The target is LolB from Comamonas, an outer-membrane lipoprotein that receives other lipoproteins and helps insert them into the membrane; the chain used here may be one domain of it. The binder is a nanobody of 125 residues. Every structure and every change in binding described below is computed, not measured, and whether any of these designs really binds is unknown. Both chains are numbered sequentially from their first residue.

Target sequence: MALQILNPDGSPQDSWSASFQLQGTPSAGQLDIFSPLGSQLALLHWSPDGAWLRQGSEETASDSLPALIERSLGTAVPIEAFFAWLQGHPLQAQGWHADLGQYTQGRISARRTDPLPQAQLKIILQPAP

Starting binder sequence: EVQLVESGGGLVQPGGSLRLSCAASGFTDDDYVTAWFRQAPGKEREGVSGISNDDGVTYYADSVKGRFTISSDNAKNTVYLQMNSLRPEDTAVYYCARVRLGVSTSGDRNLFDYWGKGTLVTVSS

The two are predicted to dock like this:
Amino acid sequence: MALQILNPDGSPQDSWSASFQLQGTPSAGQLDIFSPLGSQLALLHWSPDGAWLRQGSEETASDSLPALIERSLGTAVPIEAFFAWLQGHPLQAQGWHADLGQYTQGRISARRTDPLPQAQLKIILQPAP
Amino acid sequence: EVQLVESGGGLVQPGGSLRLSCAASGFTDDDYVTAWFRQAPGKEREGVSGISNDDGVTYYADSVKGRFTISSDNAKNTVYLQMNSLRPEDTAVYYCARVRLGVSTSGDRNLFDYWGKGTLVTVSS
Repeated sequence: MALQILNPDGSPQDSWSASFQLQGTPSAGQLDIFSPLGSQLALLHWSPDGAWLRQGSEETASDSLPALIERSLGTAVPIEAFFAWLQGHPLQAQGWHADLGQYTQGRISARRTDPLPQAQLKIILQPAP
Repeated sequence: EVQLVESGGGLVQPGGSLRLSCAASGFTDDDYVTAWFRQAPGKEREGVSGISNDDGVTYYADSVKGRFTISSDNAKNTVYLQMNSLRPEDTAVYYCARVRLGVSTSGDRNLFDYWGKGTLVTVSS
């Protein structure tokens, strides 16, 4: 997955790339995040009882899964929409819109146009659906 | 046929420098990271440095920051690793890899699609 925060002219302000392992559902699941070099960057775990983020030896508990997602990814991404996009459903949430035109090839593009700054996600499903 | 070919390895004294090259051919995808890995005898393969083809963002392992520099020449389809201030612990076979950074729901952690054959770097007095 690649994420970009965009300047007003559409150029990248900040860019970030990682590999993800995602398990579970929006209400209870786990997200394991790996650097392009293969090292674990973060482990996010959530359930109806709460959410937890582990980064190295540090562990953070929170009532807010969205806050932990923003801390680990650098921007807010709605977890329900993310799960829907991976299943081929163009759920729109919190200013995010997904382009699923290449979904059968395992490619998803999503963009947040509001709030500013704009953000863009490029997702590669492995394996492709 | 997709290929990654490493070159530039050799024997060098501590404090010396080498430049590794990774030449790519047969790739059709735009969204990838080219990364260098190394494996010393008796150790697991570890990530060294990477560069994104899309935006030029660079990545470094803590052990090489400030000493190694990754760069790309997209016209030649080649990625370079400049290794300065080399130490005996940098001795390893260095591999070039192409990485598609995906999302997996199957629990499979295969992050790297293509690997080169490796080039040996020996740092010894």

The site on the target is largely a strand edge. Target residues S15 to L22 form its center, with M1, A2 and Q4 on one strand nearby and I123 to P127 running along another. Target F34, P36, L37 and G38 add a greasy patch, F82 and L86 contribute from a helix, and R107 and K122 supply positive charge.

In the starting model, the binder's CDR3 pairs backbone to backbone with target M1, F20, L22, I124 and Q126. Binder Y59, in CDR2, rests on target P36 and L37 and hydrogen-bonds to the backbone of S17. Binder D29 and D31 form salt bridges with target R107, and binder D54 forms one with target K122.

### Variant 1: G107→S

The binder bearing G107→S is predicted to engage the target less tightly than the parent sequence does, so the mutation is dropped. G107 sits in CDR3, near target Q21 and Q23 but with little real contact. In the variant, the backbone of S107 hydrogen-bonds to target Q21. That is a gain on paper, and the contacts do not explain the loss.

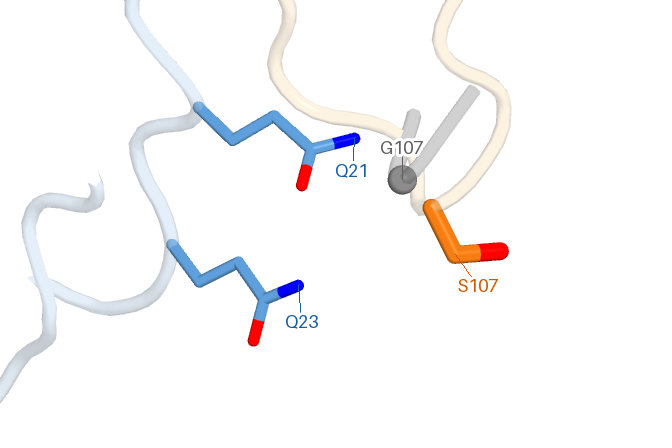
Binder G107→S near target Q21 and Q23, with the old side chain in gray, the new one in orange and the target's residues in blue. Here and below, any dashes link polar atoms that lie close in one sampled model; the text follows the consensus of the predictions, so the two can differ.

### Variant 2: F112→M

If we introduce F112→M, what we expect to see is steady binding, about equal to the parent sequence, which stays in place. F112, late in CDR3, touches target P36, L37 and G38 only lightly. M112 keeps no lasting contact there, and binder D55 no longer packs against target S15. Such slight contacts probably contribute little in this parent.

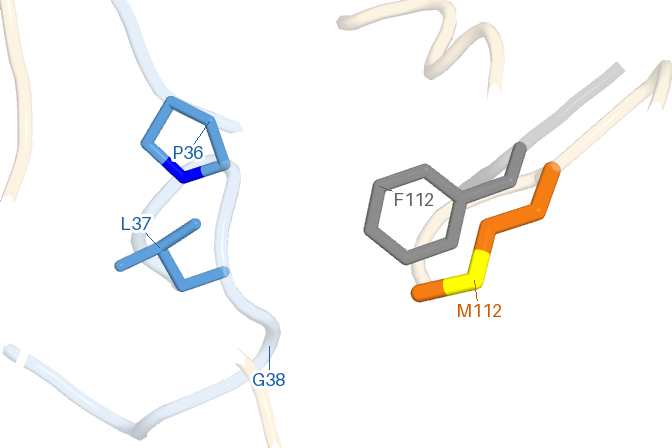
Binder F112→M beside target P36, L37 and G38.

### Variant 3: Y59→I with S104→L

Binder with Y59→I and S104→L: a far weaker predicted hit than the parent sequence, and neither mutation is kept. Y59 had hydrogen-bonded to the backbone of target S17 and packed on P36 and L37; S104, in CDR3, had paired through its backbone with target F20 and L22. The variant's predicted complex is too uncertain to read contacts from. Because the two mutations arrive together, the loss cannot be assigned to either.

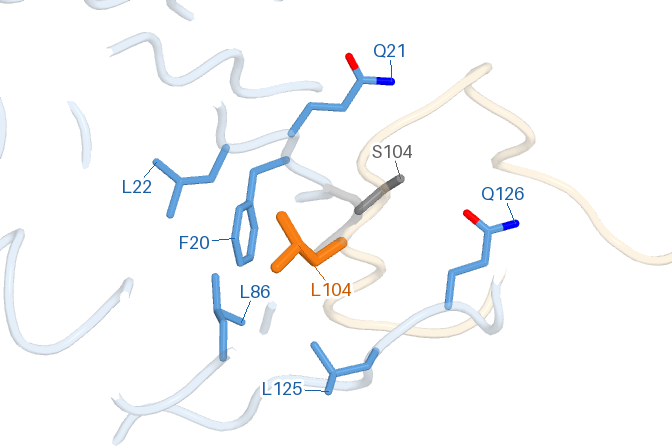
Binder S104→L among target F20, Q21, L22, L86, L125 and Q126.

### Variant 4: Y59→H

The binder bearing Y59→H is predicted to engage the target far less tightly than the parent sequence does, and Y59 is retained. The tyrosine offers both a ring over target P36 and L37 and a hydrogen bond to the backbone of S17. With H59 the model settles on no trustworthy arrangement. Histidine is also aromatic, but smaller and more polar, which may suit this greasy patch less well.

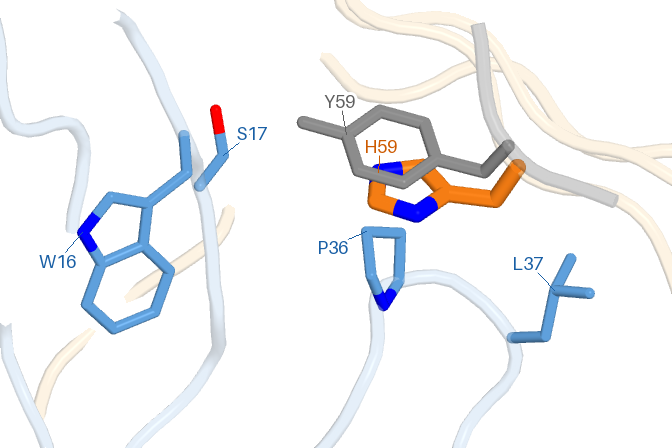
Binder Y59→H facing target W16, S17, P36 and L37.

### Variant 5: L101→P

If we introduce L101→P, what we expect to see is tighter binding, and P101 is carried into the parent sequence. L101 sits in CDR3, paired backbone to backbone with target M1 and packed on S17, A18 and P36. P101 keeps every one of those contacts, while binder D55 loses its packing on target S15. The listed contacts therefore do not account for the gain; they show only that proline, also nonpolar, fits the same spot.

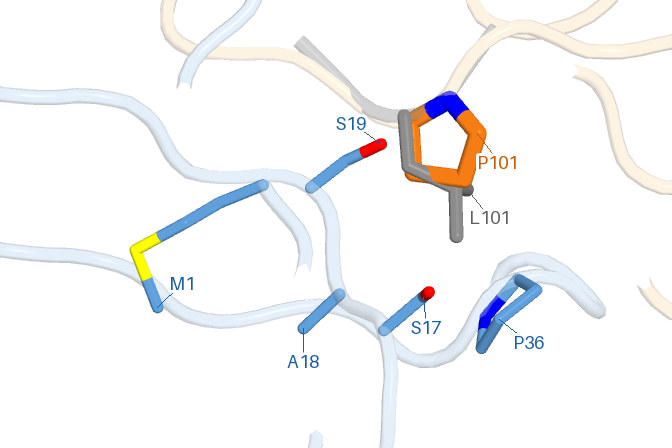
Binder L101→P against target M1, S17, A18, S19 and P36.

### Variant 6: Y59→H, on the new parent

Binder with Y59→H, now alongside P101: a weaker predicted hit than the parent sequence, so Y59 stays. This time the pose is readable. H59 still packs on target P36 and L37, but the hydrogen bond to the backbone of S17 is gone, and binder P101 loses its packing on target S17 and A18. The missing hydrogen bond is a likely part of the cost.

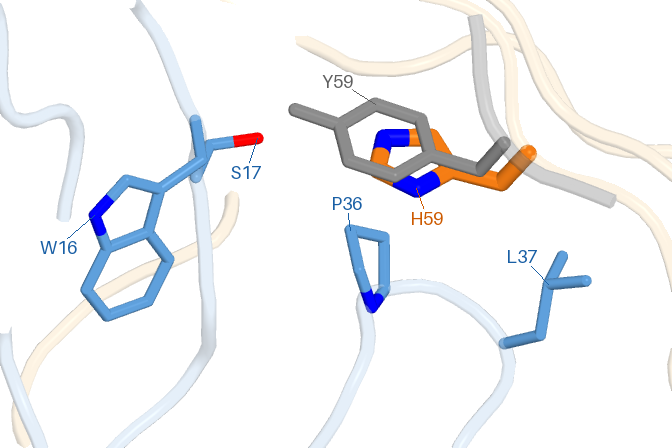
Binder Y59→H in the P101 parent, with target W16, S17, P36 and L37.

### Variant 7: T105→A

The binder bearing T105→A is predicted to engage the target far less tightly than the parent sequence does, and T105 is kept. This CDR3 residue lies close to target L22 and L86 without firm contact. Alanine is smaller and lacks the hydroxyl, yet so little contact was there to lose that the size of the drop stays unexplained. The variant's own pose is too unsure to help.

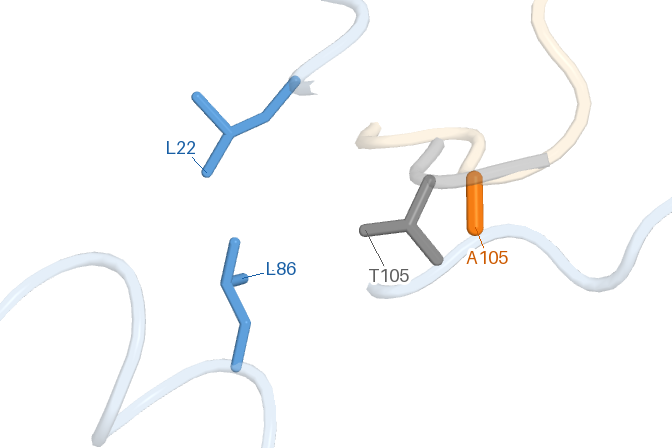
Binder T105→A near target L22 and L86.

### Variant 8: S104→P

If we introduce S104→P, what we expect to see is much looser binding; the parent sequence is unchanged. S104 pairs through its backbone with target F20 and L22, in the middle of the CDR3 contact. No reliable pose emerges for P104. Proline's backbone can form fewer hydrogen bonds than serine's, which probably makes it a poor choice where the backbone itself does the binding.

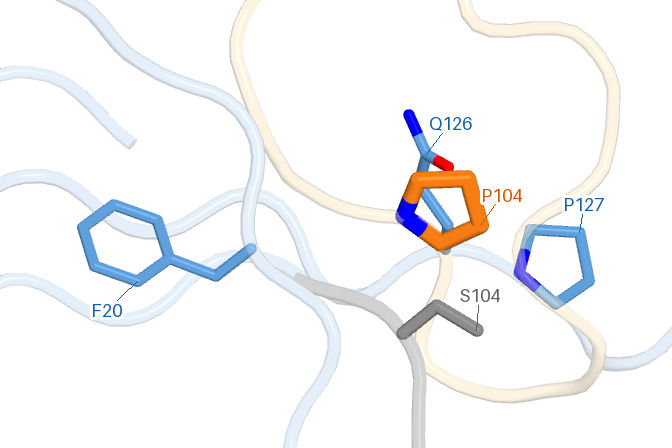
Binder S104→P laid onto the earlier design's pose, with target F20, Q126 and P127.

### Variant 9: P101→T

Binder with P101→T: a far weaker predicted hit than the parent sequence, and P101 remains. T101 keeps the backbone pairing with target M1 and the packing on S17, but its contacts with target A18 and P36 disappear. Threonine is more polar than proline or the original leucine, so the likely cost is lost nonpolar contact.

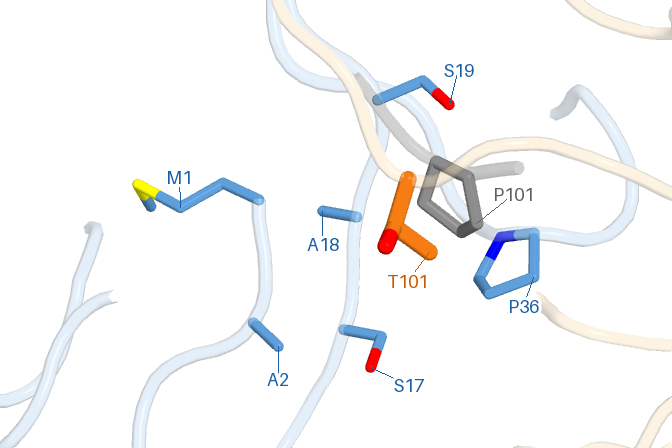
Binder P101→T beside target M1, A2, S17, A18, S19 and P36.

### Variant 10: P101→E

The binder bearing P101→E is predicted to engage the target far less tightly than the parent sequence does, so it is set aside. Here a charged side chain replaces the proline that packs on target S17, A18 and P36. The model gives no dependable placement for E101. Burying a negative charge against such a surface is probably unfavorable, in keeping with the result for threonine.

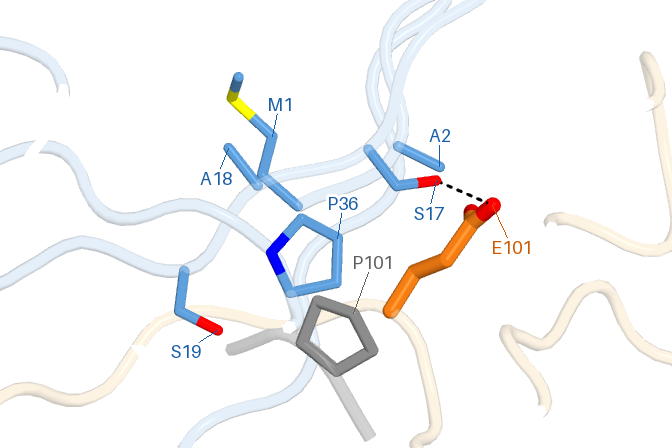
Binder P101→E beside target M1, A2, S17, A18, S19 and P36.

### Variant 11: G50→F

If we introduce G50→F, what we expect to see is much looser binding, and G50 stays. The glycine lies at the start of CDR2, just within reach of target L37. Phenylalanine is far bulkier, and the complex is no longer predicted with confidence. A likely reading is that the space here is too small for a large ring, even a greasy one next to a greasy neighbor.

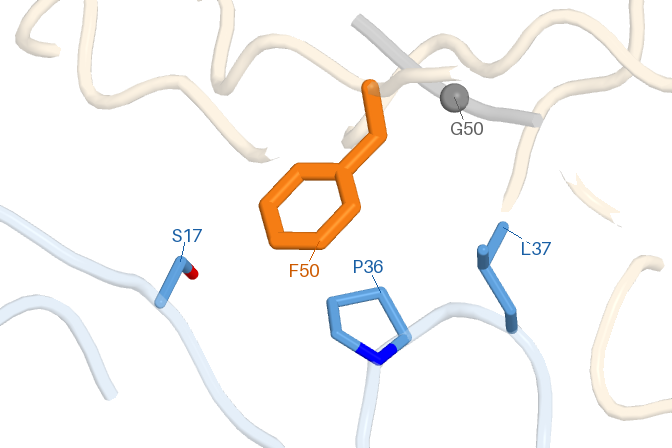
Binder G50→F near target S17, P36 and L37.

### Variant 12: D54→Y with R109→I

Binder with D54→Y and R109→I: a stronger predicted hit than the parent sequence, and both mutations are carried forward. In CDR2, D54 gives up its salt bridge with target K122, and Y54 packs on target Q4 instead. In CDR3, R109 had packed on target F34; I109 packs on S19 and Q21. Elsewhere, binder D29 replaces D30 as the salt-bridge partner of target R107, D55 packs on S15, and V99 packs on P36. Added side-chain packing may outweigh the lost charge pair, but the gain belongs to the pair of mutations and cannot be divided.

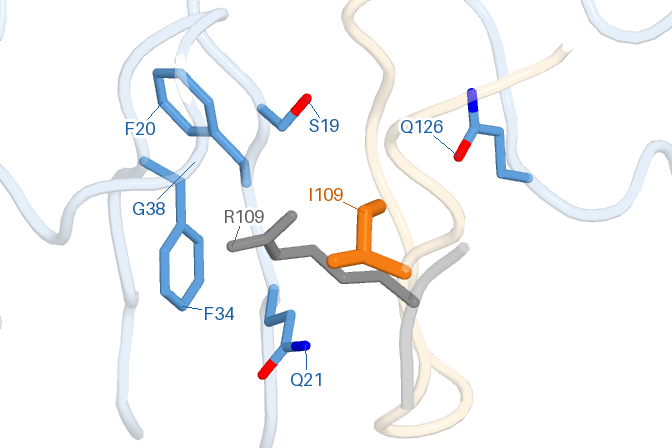
Binder R109→I among target S19, F20, Q21, F34, G38 and Q126.

### Variant 13: G102→H

The binder bearing G102→H is predicted to engage the target more tightly than the parent sequence does, and H102 joins it. The backbone of G102 already hydrogen-bonds to target S19 and pairs with F20. H102 keeps both and adds a side chain that packs on target I124 and Q126. There are losses too: binder R100 and S104 each give up a hydrogen bond to target Q126, and V103 no longer packs on F82. The new packing probably more than repays them.

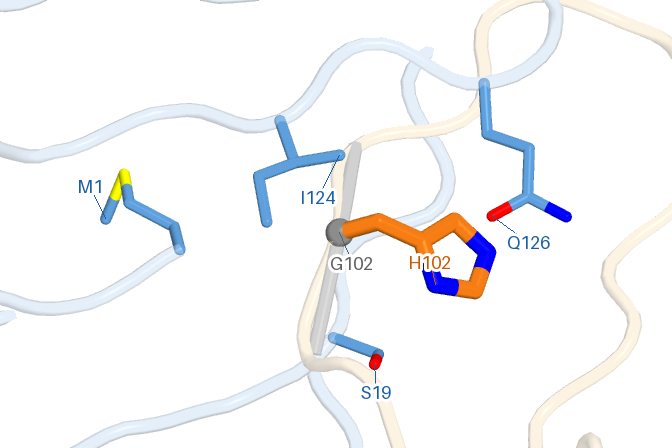
Binder G102→H with target M1, S19, I124 and Q126.

### Variant 14: Y59→R

If we introduce Y59→R, what we expect to see is much looser binding, and the parent sequence keeps its tyrosine. Y59 still covers target P36 and L37 and holds the backbone of S17. For R59 no believable pose is found. A positively charged chain is probably a poor substitute for an aromatic ring on this nonpolar patch.

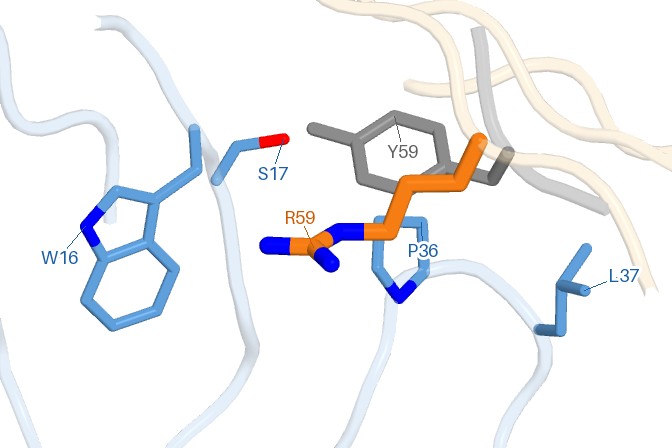
Binder Y59→R facing target W16, S17, P36 and L37.

### Variant 15: H102→N

Binder with H102→N: a comparable predicted hit to the parent sequence, which is left as it is. N102 keeps the backbone hydrogen bonds to target S19 and F20 and still packs on I124 and Q126, while binder V103 regains its packing on target F82. With the contacts at 102 unchanged, an even result is unsurprising; the aromatic ring itself is probably not essential here.

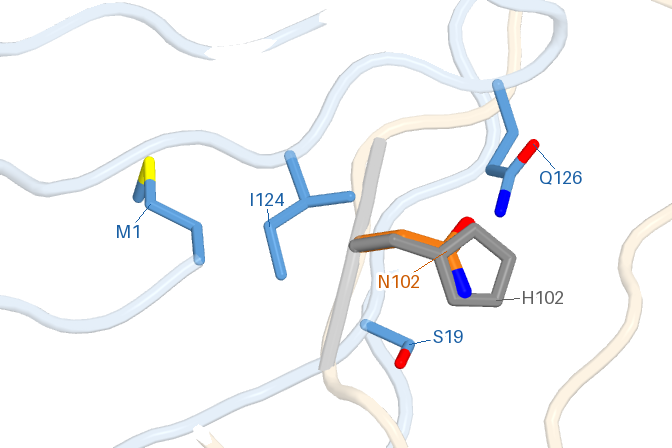
Binder H102→N with target M1, S19, I124 and Q126.

### Variant 16: Y59→F

The binder bearing Y59→F is predicted to engage the target far less tightly than the parent sequence does, and Y59 is kept. This mutation removes only the hydroxyl. F59 still packs on target P36 and L37, but the hydrogen bond to the backbone of S17 is lost. Binder D31 also loses its salt bridge with target K122, and Y54 its contacts with Q4. The ring alone is evidently not enough in the model, and the hydroxyl is probably important.

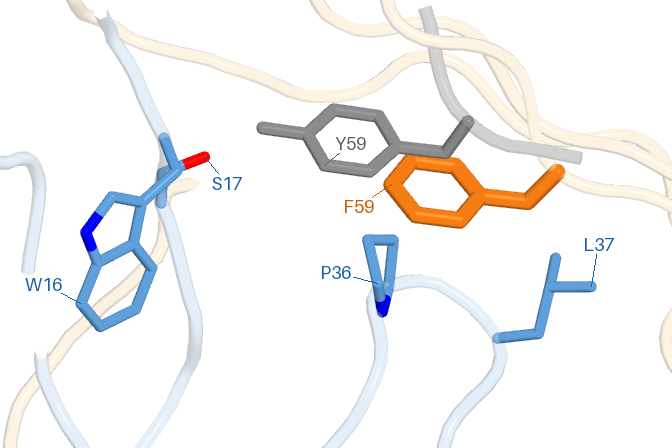
Binder Y59→F facing target W16, S17, P36 and L37.

### Variant 17: H102→L with T105→F

If we introduce H102→L and T105→F, what we expect to see is looser binding, so neither is adopted. L102 reproduces the contacts of H102. F105 gains packing on target L22, F83, L86 and Q87, where T105 made only faint contact. Against that, the backbone of binder G107 loses its hydrogen bond to target Q21, and I109 its packing on S19. More contact does not bring a better prediction here, and the two mutations cannot be judged separately.

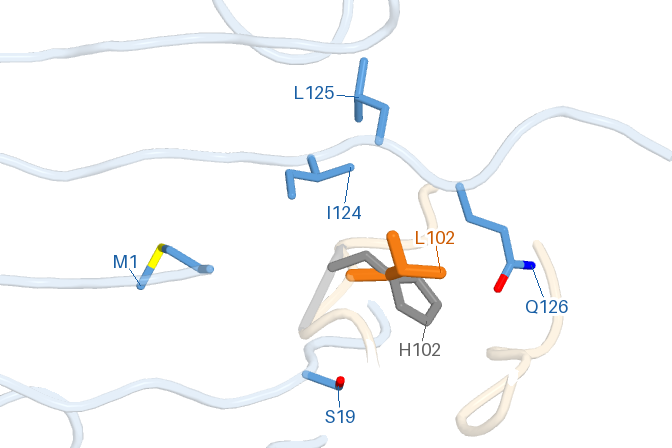
Binder H102→L with target M1, S19, I124, L125 and Q126.

### Variant 18: L111→Q

Binder with L111→Q: a comparable predicted hit to the parent sequence, which is retained. L111, near the end of CDR3, packs on target F34 and G38. Q111 exchanges that for side-chain hydrogen bonds to target S19 and to the backbone of S35. Polar contacts gained probably balance nonpolar contacts lost.

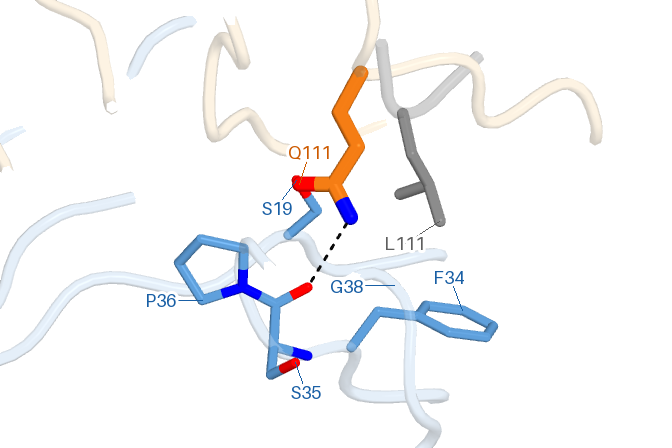
Binder L111→Q among target S19, F34, S35, P36 and G38.

### The final design

The best design is the parent sequence that emerged from variant 13. It differs from the start by D54→Y, L101→P, G102→H and R109→I, and is predicted to bind far more tightly.

Final binder sequence: EVQLVESGGGLVQPGGSLRLSCAASGFTDDDYVTAWFRQAPGKEREGVSGISNYDGVTYYADSVKGRFTISSDNAKNTVYLQMNSLRPEDTAVYYCARVRPHVSTSGDINLFDYWGKGTLVTVSS

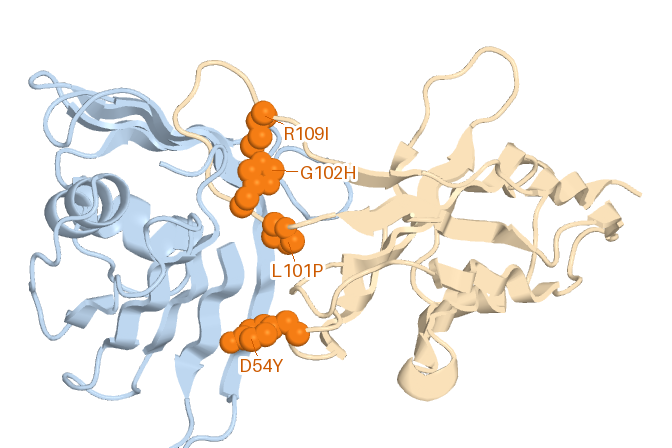
The whole final complex, with the target in pale blue, the binder in pale orange and the side chains that differ from the start as orange spheres.

### What this target wants from a binder

The predictions favor a CDR3 that pairs through its backbone with the target's strands, flanked by well-fitted side chains. Binder position 59 is the most demanding: it wants tyrosine, whose ring covers target P36 and L37 while its hydroxyl reaches the backbone of S17. Histidine, phenylalanine and arginine each fall short alone; isoleucine failed only in company.

Position 101 calls for a compact nonpolar residue against target S17 and A18. Proline is preferred to leucine, while threonine and glutamate are strongly disfavored. Position 102 gains from a side chain that packs on target I124 and Q126, with histidine and asparagine about equal; leucine was tried only alongside F105, so it remains unsettled.

Small residues are best left alone at several places: glycine at 50 and 107, serine at 104, where proline is costly, and threonine at 105, where alanine is costly for reasons the contacts do not show. Tyrosine at 54 and isoleucine at 109 are favored as a pair, their separate shares unknown. Positions 111 and 112 tolerate change.

Acidic residues in CDR1 suit target R107 and K122, though no variant tests them directly. In the final model binder R100 sits near target R107, like charge beside like, and may be worth exploring. What to avoid is polarity or charge at 101, bulk at 50, and any trade that gives up the hydroxyl of Y59.